# Side-chain swaps in a minibinder against RatA

The target was the ribosome association toxin RatA from Myxococcota.

Target sequence: MLRAVTRAVTRTVHVRSDLAAPVDAVWAEVSTMRGVNRELAPWVRMSTPGGRAVSLEALPRGELAFHSWLLLGGVLPFDRHALVLARVDPGRGFDERSRSWLQRRWDHRRTLSPIEGGCRVEDEVVFEPRLLPGMTRRIVGRLFAGRHRALRRRFGTLS

Starting binder: MSEEEKRKALQAKRKEAFLKKKEDLIEDVKKSNMDPKAKKILLILLKYQYKNLKELPPEEVSELVDILEESAGSSSEEEEEE

Predicted structure:
Amino acid sequence: MLRAVTRAVTRTVHVRSDLAAPVDAVWAEVSTMRGVNRELAPWVRMSTPGGRAVSLEALPRGELAFHSWLLLGGVLPFDRHALVLARVDPGRGFDERSRSWLQRRWDHRRTLSPIEGGCRVEDEVVFEPRLLPGMTRRIVGRLFAGRHRALRRRFGTLS
Amino acid sequence: MSEEEKRKALQAKRKEAFLKKKEDLIEDVKKSNMDPKAKKILLILLKYQYKNLKELPPEEVSELVDILEESAGSSSEEEEEE
């Protein structure tokens, strides 16, 4: 425990899906905290200030946008996420550079690309767990796999 | 007592109650018969979260309590807080 503060352990997760929907339709969904929460359901929910609707495009860049509680099953808080968006490219993606109680570093890039017949969504997360890095990498991997399953269910897949 | 002082006192009371609930949860996990490896991992996480909660200002913990009461729905529906 004490040594974890002095030894950064970086992990990476990368997931890709080819969705059968236009980029703009996918962006309209994934650029809102409500859409993010539909991806995370039912296992995780991220809170917003006052429960208000939040568009990622409306958030400030390069500084703390808000603190979000991560709630297991929507009811058990397990993390407090200091959300920072370094870049938002409407219709194309965003770069998040956040940190939380559990993650010393949380760099998440989501990229949307038009492709024939639909939209490619790619997620790359580079993160530094404060606790249990092997387990955390597995959990984050499963979480993003689940987010992509939700997207594929909602928008269909190209295959 | 000013309205601000009353609000701060309520927030402090809510934080204390919430921390007590977390202490009770940690104790319950310690006494449980769950798998020893799972128990050890869960206790590490719960104790870390407890430490972080203690360090938060009361207004931040009070906001979390509000979120939990609103998001649960079942508690709010039962209580008829409106």
């Amino acid at each position: 425990m004490l040594r974890a503060v002095t030894r950064a352990v970086t992990r990476t997760v990368h997931v890709r899906s080819d969705l059968a929907a236009p980029v703009d339709a996918v962006w309209a969904e994934v650029s809102t905290m409500r859409g993010v929460n539909r991806e995370l359901a039912p296992w995780v929910r991220m809170s917003t200030p006052g429960g208000r609707a939040v568009s990622l495009e409306a958030l400030p860049r390069g500084e703390l946008a808000f603190h979000s509680w991560l709630l297991l099953g929507g009811v058990l808080p397990f993390d407090r996420h200091a959300l920072v968006l370094a870049r938002v490219d409407p219709g194309r993606g965003f770069d998040e550079r956040s940190r939380s109680w559990l993650q010393r570093r949380w760099d998440h890039r989501r990229t949307l690309s038009p492709i024939e017949g639909g939209c490619r969504v790619e997620d790359e997360v580079v993160f530094e767990p404060r606790l249990l890095p092997g387990m955390t990498r597995r959990i984050v991997g499963r979480l993003f796999a689940g987010r992509h399953r939700a997207l594929r269910r909602r928008f269909g897949t190209l295959s | 007592m000013s309205e601000e002082e009353k609000r701060k006192a309520l927030q402090a009371k809510r934080k204390e109650a919430f921390l007590k609930k977390k202490e009770d949860l940690i104790e319950d996990v310690k006494k449980s018969n769950m798998d020893p490896k799972a128990k050890k991992i869960l206790l590490i996480l719960l104790k870390y979260q407890y430490k972080n909660l203690k360090e938060l200002p009361p207004e931040e913990v009070s906001e979390l309590v509000d979120i939990l009461e609103e998001s649960a729905g079942s508690s709010s529906e039962e209580e008829e807080e409106e």

All structures and changes in binding described here were computed, not measured.

## N to H at position 52

The binder's N52, in helix 2, packed against the target's W101. With histidine there, predicted binding was reduced. H52 still touched W101, so the contacts alone did not explain the drop.

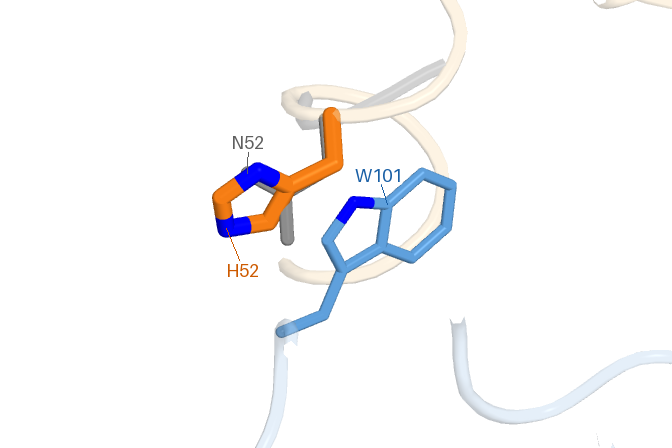
N to H at position 52 beside W101, with the old side chain gray, the new one orange and target residues blue. Only one of the repeated predictions is pictured each time, with dashes for its possible hydrogen bonds; some don't hold up in repeat predictions, and the text doesn't count them.

## L to H at position 53 and E to M at position 63

L53 in helix 2 also rested on the target's W101, while E63 in helix 3 only grazed its G50. This variant scored far below the starting design and could not be placed reliably on the target. A polar ring may have suited the tryptophan less than leucine did, but neither swap was tested alone.

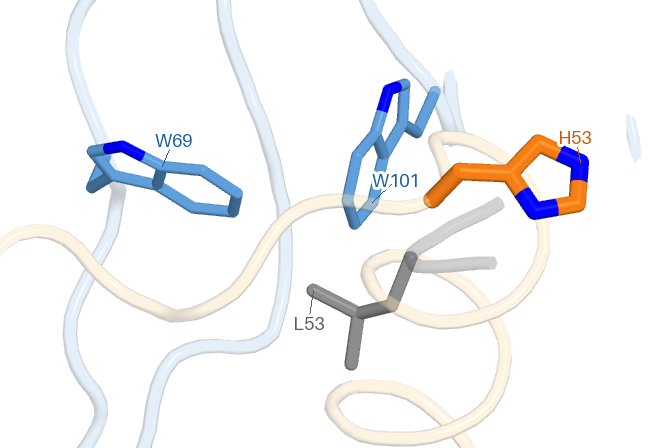
L to H at position 53, overlaid on the earlier pose, with target W69 and W101.

## L to Q at position 53 and L to K at position 68

These swaps replaced the leucine on W101 and a helix 3 leucine that lay against the target's L71, V75 and P77. Predicted binding was greatly reduced, and no dependable pose emerged. Putting an amide and a charge against greasy surfaces probably cost hydrophobic packing.

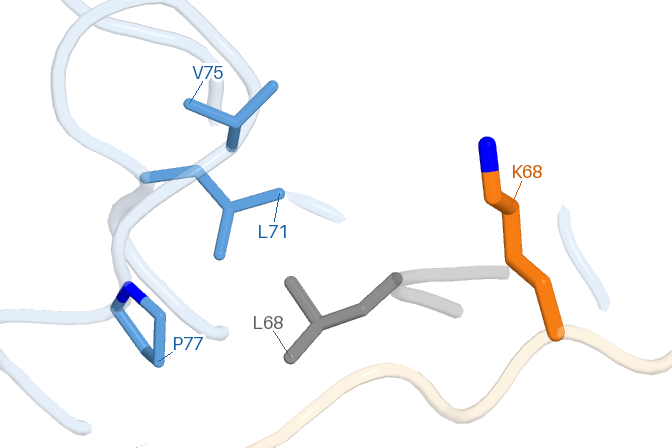
L to K at position 68, overlaid on the earlier pose, with target L71, V75 and P77.

## N to F at position 52

Phenylalanine replaced the asparagine beside the target's W101. The swap was predicted to be very damaging and left the binding mode uncertain. Aromatic rings can stack well on tryptophan, but this site may have needed something small and polar.

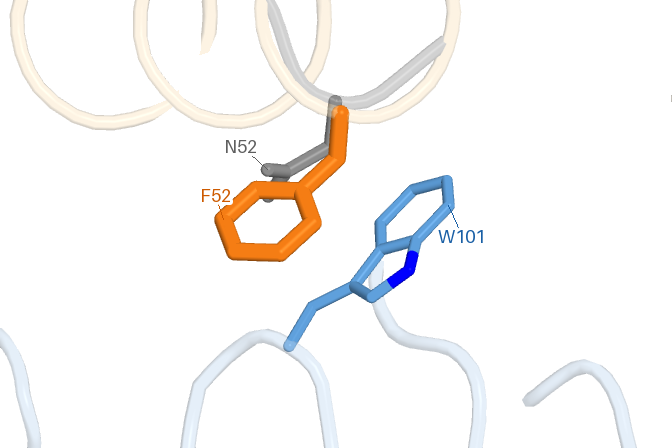
N to F at position 52, with target W101.

## L to E at position 64 and L to N at position 68

In helix 3, L64 contacted the target's W69 and P77, and L68 covered L71, V75 and P77. The variant was predicted to bind far more weakly. No trustworthy pose was found, plausibly because both swaps stripped nonpolar surface from the same helix face.

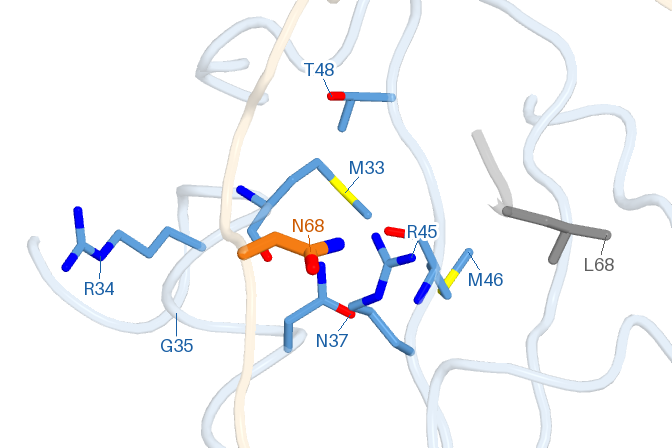
L to N at position 68, overlaid on the earlier pose, with target residues including M33, R45 and M46.

## K to A at position 22 and E to D at position 63

K22 in helix 1 brushed the target's L76 and P77, and E63 brushed G50. Together the swaps reduced predicted binding. Neither shorter side chain kept a steady contact, and the binder's Y48 lost its packing on W101, suggesting that peripheral changes could disturb the central contacts.

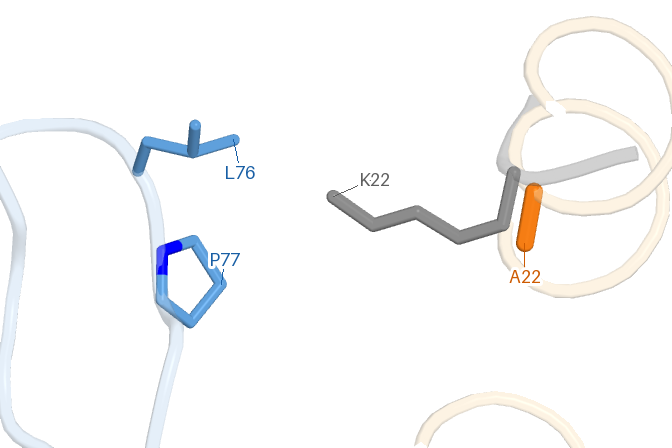
K to A at position 22, with target L76 and P77.

## N to I at position 52 and E to H at position 63

The original residues lay against the target's W101 and just within reach of G50, respectively. This pair scored far below the starting design, with no reliable pose. That fitted a preference for asparagine at 52, although H63 may have contributed.

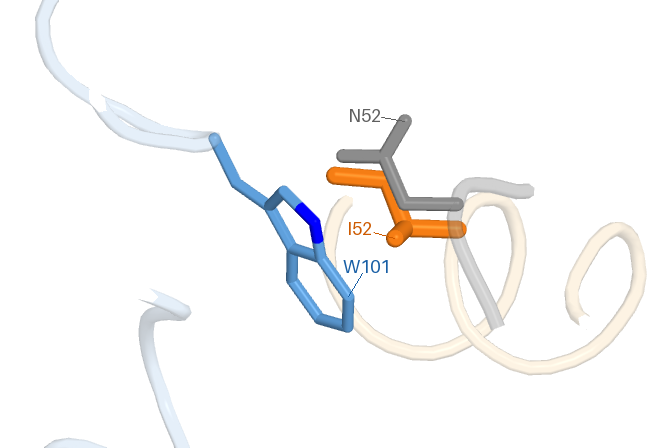
N to I at position 52, with target W101.

## N to L at position 52 and L to V at position 64

N52 touched the target's W101, and L64 spanned W69 and P77. Predicted binding fell sharply, and the placement became uncertain. Losing the amide at 52, shortening the reach at 64, or both could have been responsible.

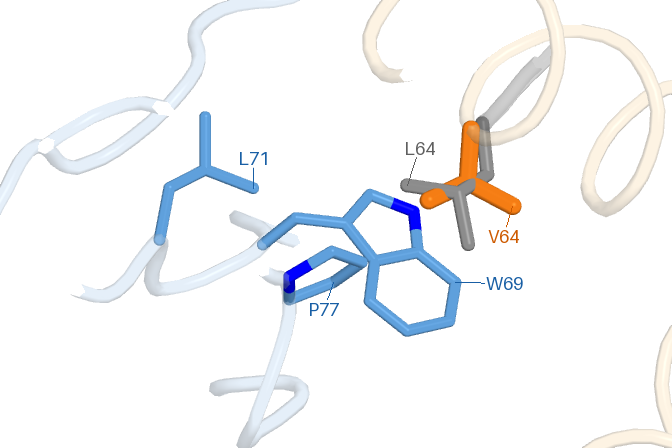
L to V at position 64, with target W69, L71 and P77.

## S to R at position 71

The binder's S71, in helix 3, hydrogen-bonded to the target's R45 and the backbone of G74. Arginine improved predicted binding, making this the best design so far.

R71 kept the bond to G74 and packed against both G74 and R45, while the binder's L68 lost contact with V75. Arginines can stack through their flat guanidinium groups, so the added packing may have outweighed the repulsion between like charges.

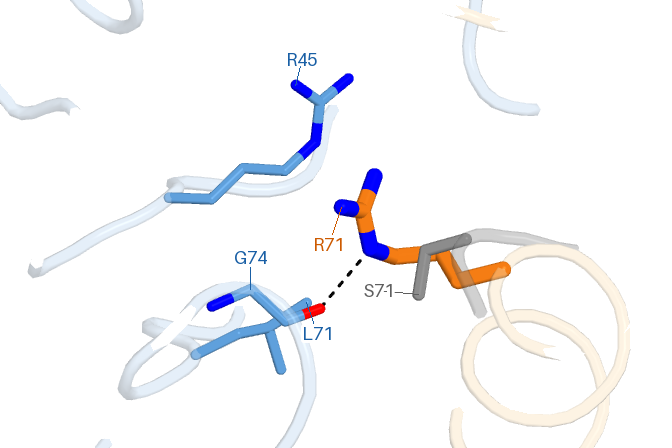
S to R at position 71, with target R45, L71 and G74.

## L to Y at position 56

L56, in the loop between helices 2 and 3, nestled among the target's W69, R80 and W101. Tyrosine scored far below the best design so far and gave no dependable pose. Its ring was probably too bulky for that space.

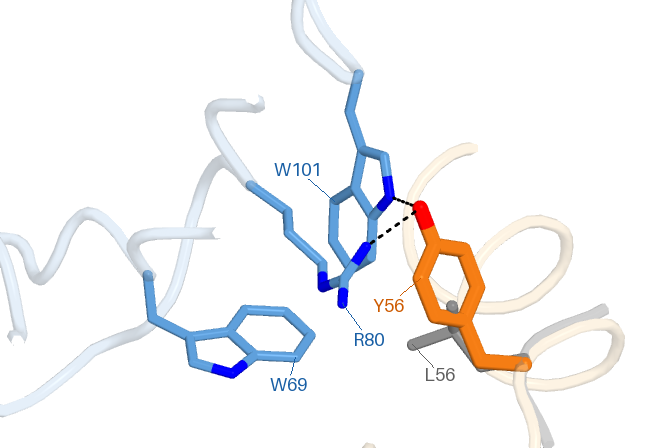
L to Y at position 56, with target W69, R80 and W101.

## L to D at position 68

In the best design so far, L68 packed on the target's P77. Aspartate was predicted to be highly damaging. D68 made no lasting target contact, and this single swap supported the idea that the position needed a nonpolar side chain.

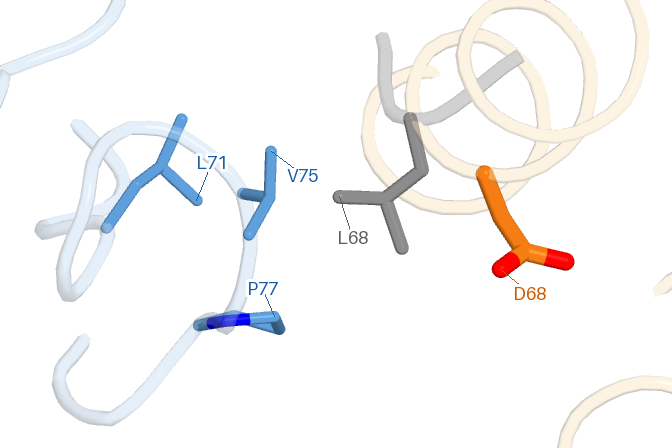
L to D at position 68, with target L71, V75 and P77.

## Q to T at position 49 and L to V at position 68

At this stage, Q49 in helix 2 hydrogen-bonded to the backbone of the target's P77, and L68 packed on the same proline. The variant was predicted to bind more tightly and became the best design so far, retaining R71.

V68 stayed on P77, whereas T49 only skimmed P77, F78 and W101. Elsewhere, the binder's L45 gained packing on L102, and its I41 left M135. Smaller side chains may have let the helices settle better, but neither swap could be credited separately.

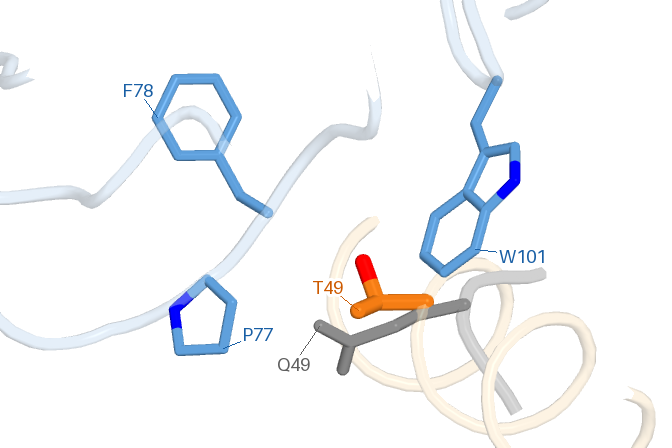
Q to T at position 49, with target P77, F78 and W101.

## D to A at position 24 and L to T at position 56

D24 in helix 1 had no steady target contact, while L56 packed on the target's W69 and W101. Predicted binding was essentially unchanged, and the swaps were not kept. A24 made no steady contact either, T56 only grazed the tryptophans, and the binder's F18 gained packing on P77. Position 56 seemed to accept shrinking more readily than added bulk, at least alongside A24.

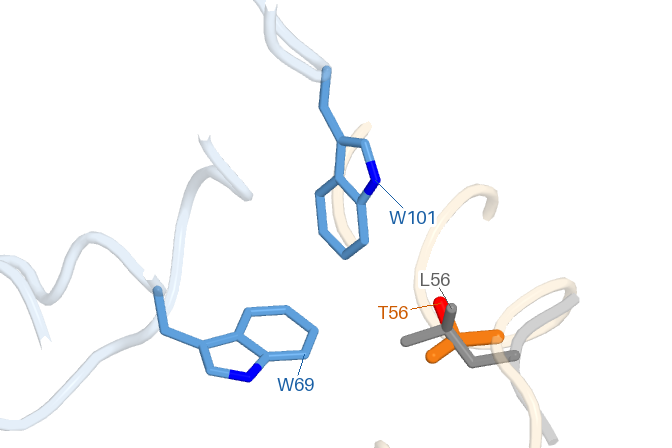
L to T at position 56, with target W69 and W101.

## I to L at position 44

I44 in helix 2 lay against the target's L131 and L132. Leucine was predicted to be tolerated, without a clear gain, so isoleucine stayed. L44 kept only L132, while the binder's I41 regained M135, perhaps an even trade of hydrophobic contacts.

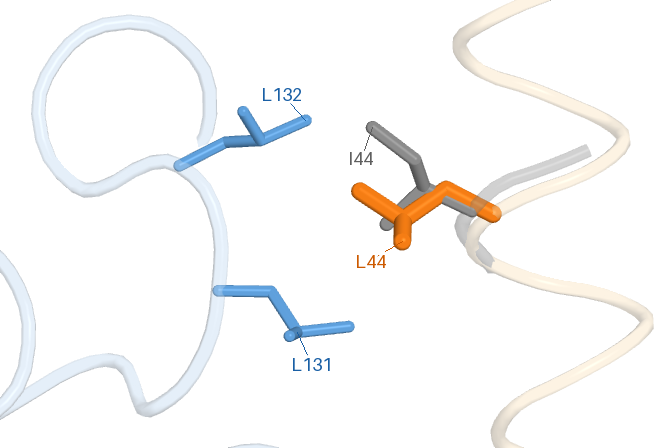
I to L at position 44, with target L131 and L132.

## E to L at position 60 and V to Q at position 68

E60 in helix 3 formed a salt bridge with the target's R80, and V68 packed on P77. This variant was predicted to bind much more weakly than the best design so far. L60 merely brushed W69 and R80, and Q68 held no steady contact. Losing either the charge pair or the nonpolar packing could have explained the drop.

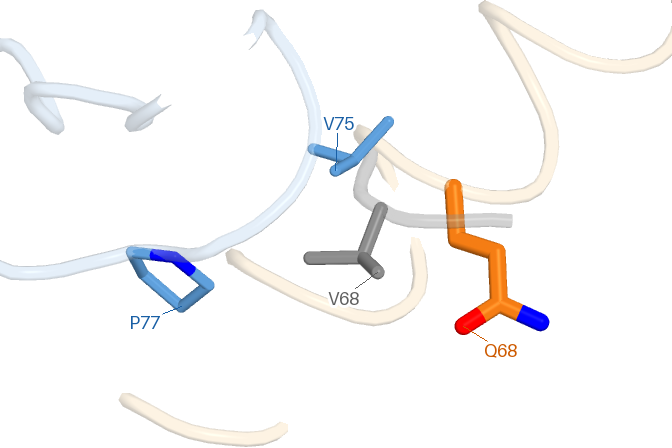
V to Q at position 68, with target V75 and P77.

## T to W at position 49 and I to V at position 67

Both original contacts were light: T49 with the target's P77, F78 and W101, and I67 in helix 3 with S47, W69 and L71. Predicted binding was greatly reduced.

W49 packed on all of threonine's neighbors and V67 on L71, but the pose shifted. The binder's L45 moved from L102 to L132, and its R71 picked up the target's L71. Tryptophan may have wedged the binder out of position, though its effect was not isolated.

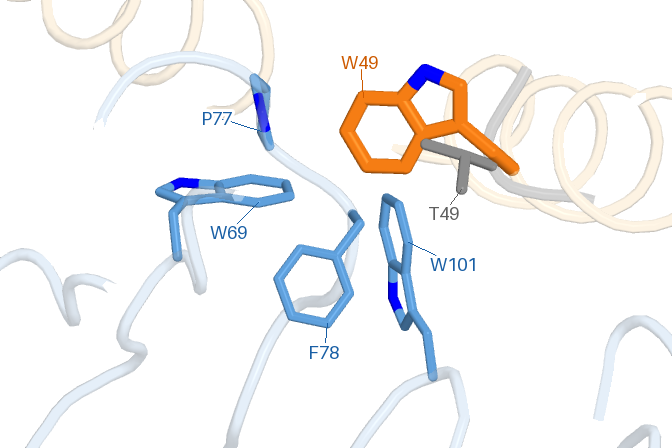
T to W at position 49, with target W69, P77, F78 and W101.

## L to Y at position 64

L64 rested on the target's W69 and P77. Tyrosine scored far below the best design so far.

Y64 kept those contacts and hydrogen-bonded to the P77 backbone, but the binder shifted. Its Y48 gained the target's R130, and its E63 and I67 engaged W69, while L45 lost L102 and R71 lost its packing on R45. The larger ring apparently forced a poorer overall fit despite the new contacts.

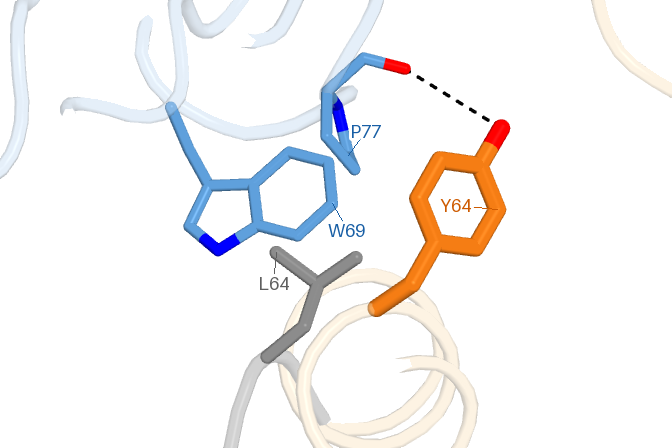
L to Y at position 64, with target W69 and P77.

## The final design and what RatA favored

The best design overall carried Q to T at position 49, L to V at position 68 and S to R at position 71. It was predicted to bind far more tightly than the start, with a confidently modelled interface.

Final binder: MSEEEKRKALQAKRKEAFLKKKEDLIEDVKKSNMDPKAKKILLILLKYTYKNLKELPPEEVSELVDIVEERAGSSSEEEEEE

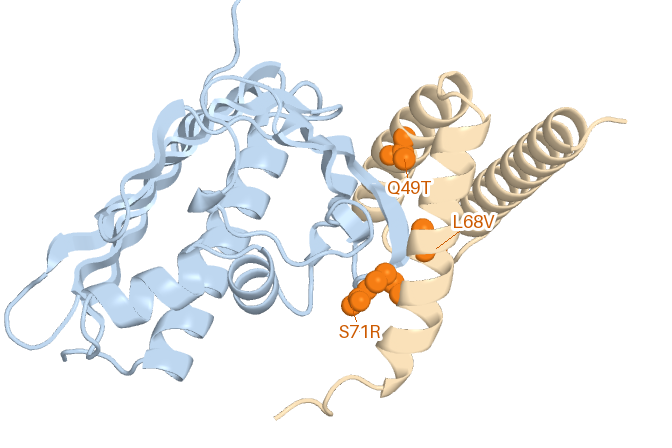
The final complex, with the target pale blue, the binder pale orange and the changed side chains as orange spheres.

The predictions favored a largely nonpolar face with closely matched side-chain sizes. The binder's Y48, N52, L53 and L56 gathered around the target's W101, with Y48 also bonding to its backbone, and I41, I44 and L45 covered the target's leucines at 102, 131 and 132. Asparagine at 52 beat every replacement tried, while 44 accepted isoleucine or leucine.

On helix 3, the predictions favored leucine at 64 against W69 and P77, and a compact hydrophobic residue at 68, where valine worked alongside threonine at 49. Glutamate at 60 paired with the target's R80, and arginine at 71 was preferred to serine beside R45.

They argued against polar or charged residues at 68 and probably at 53, and against bulky aromatics at 52, 56, 64 and probably 49. Extra contacts did not improve predicted binding when they came with a displaced binder.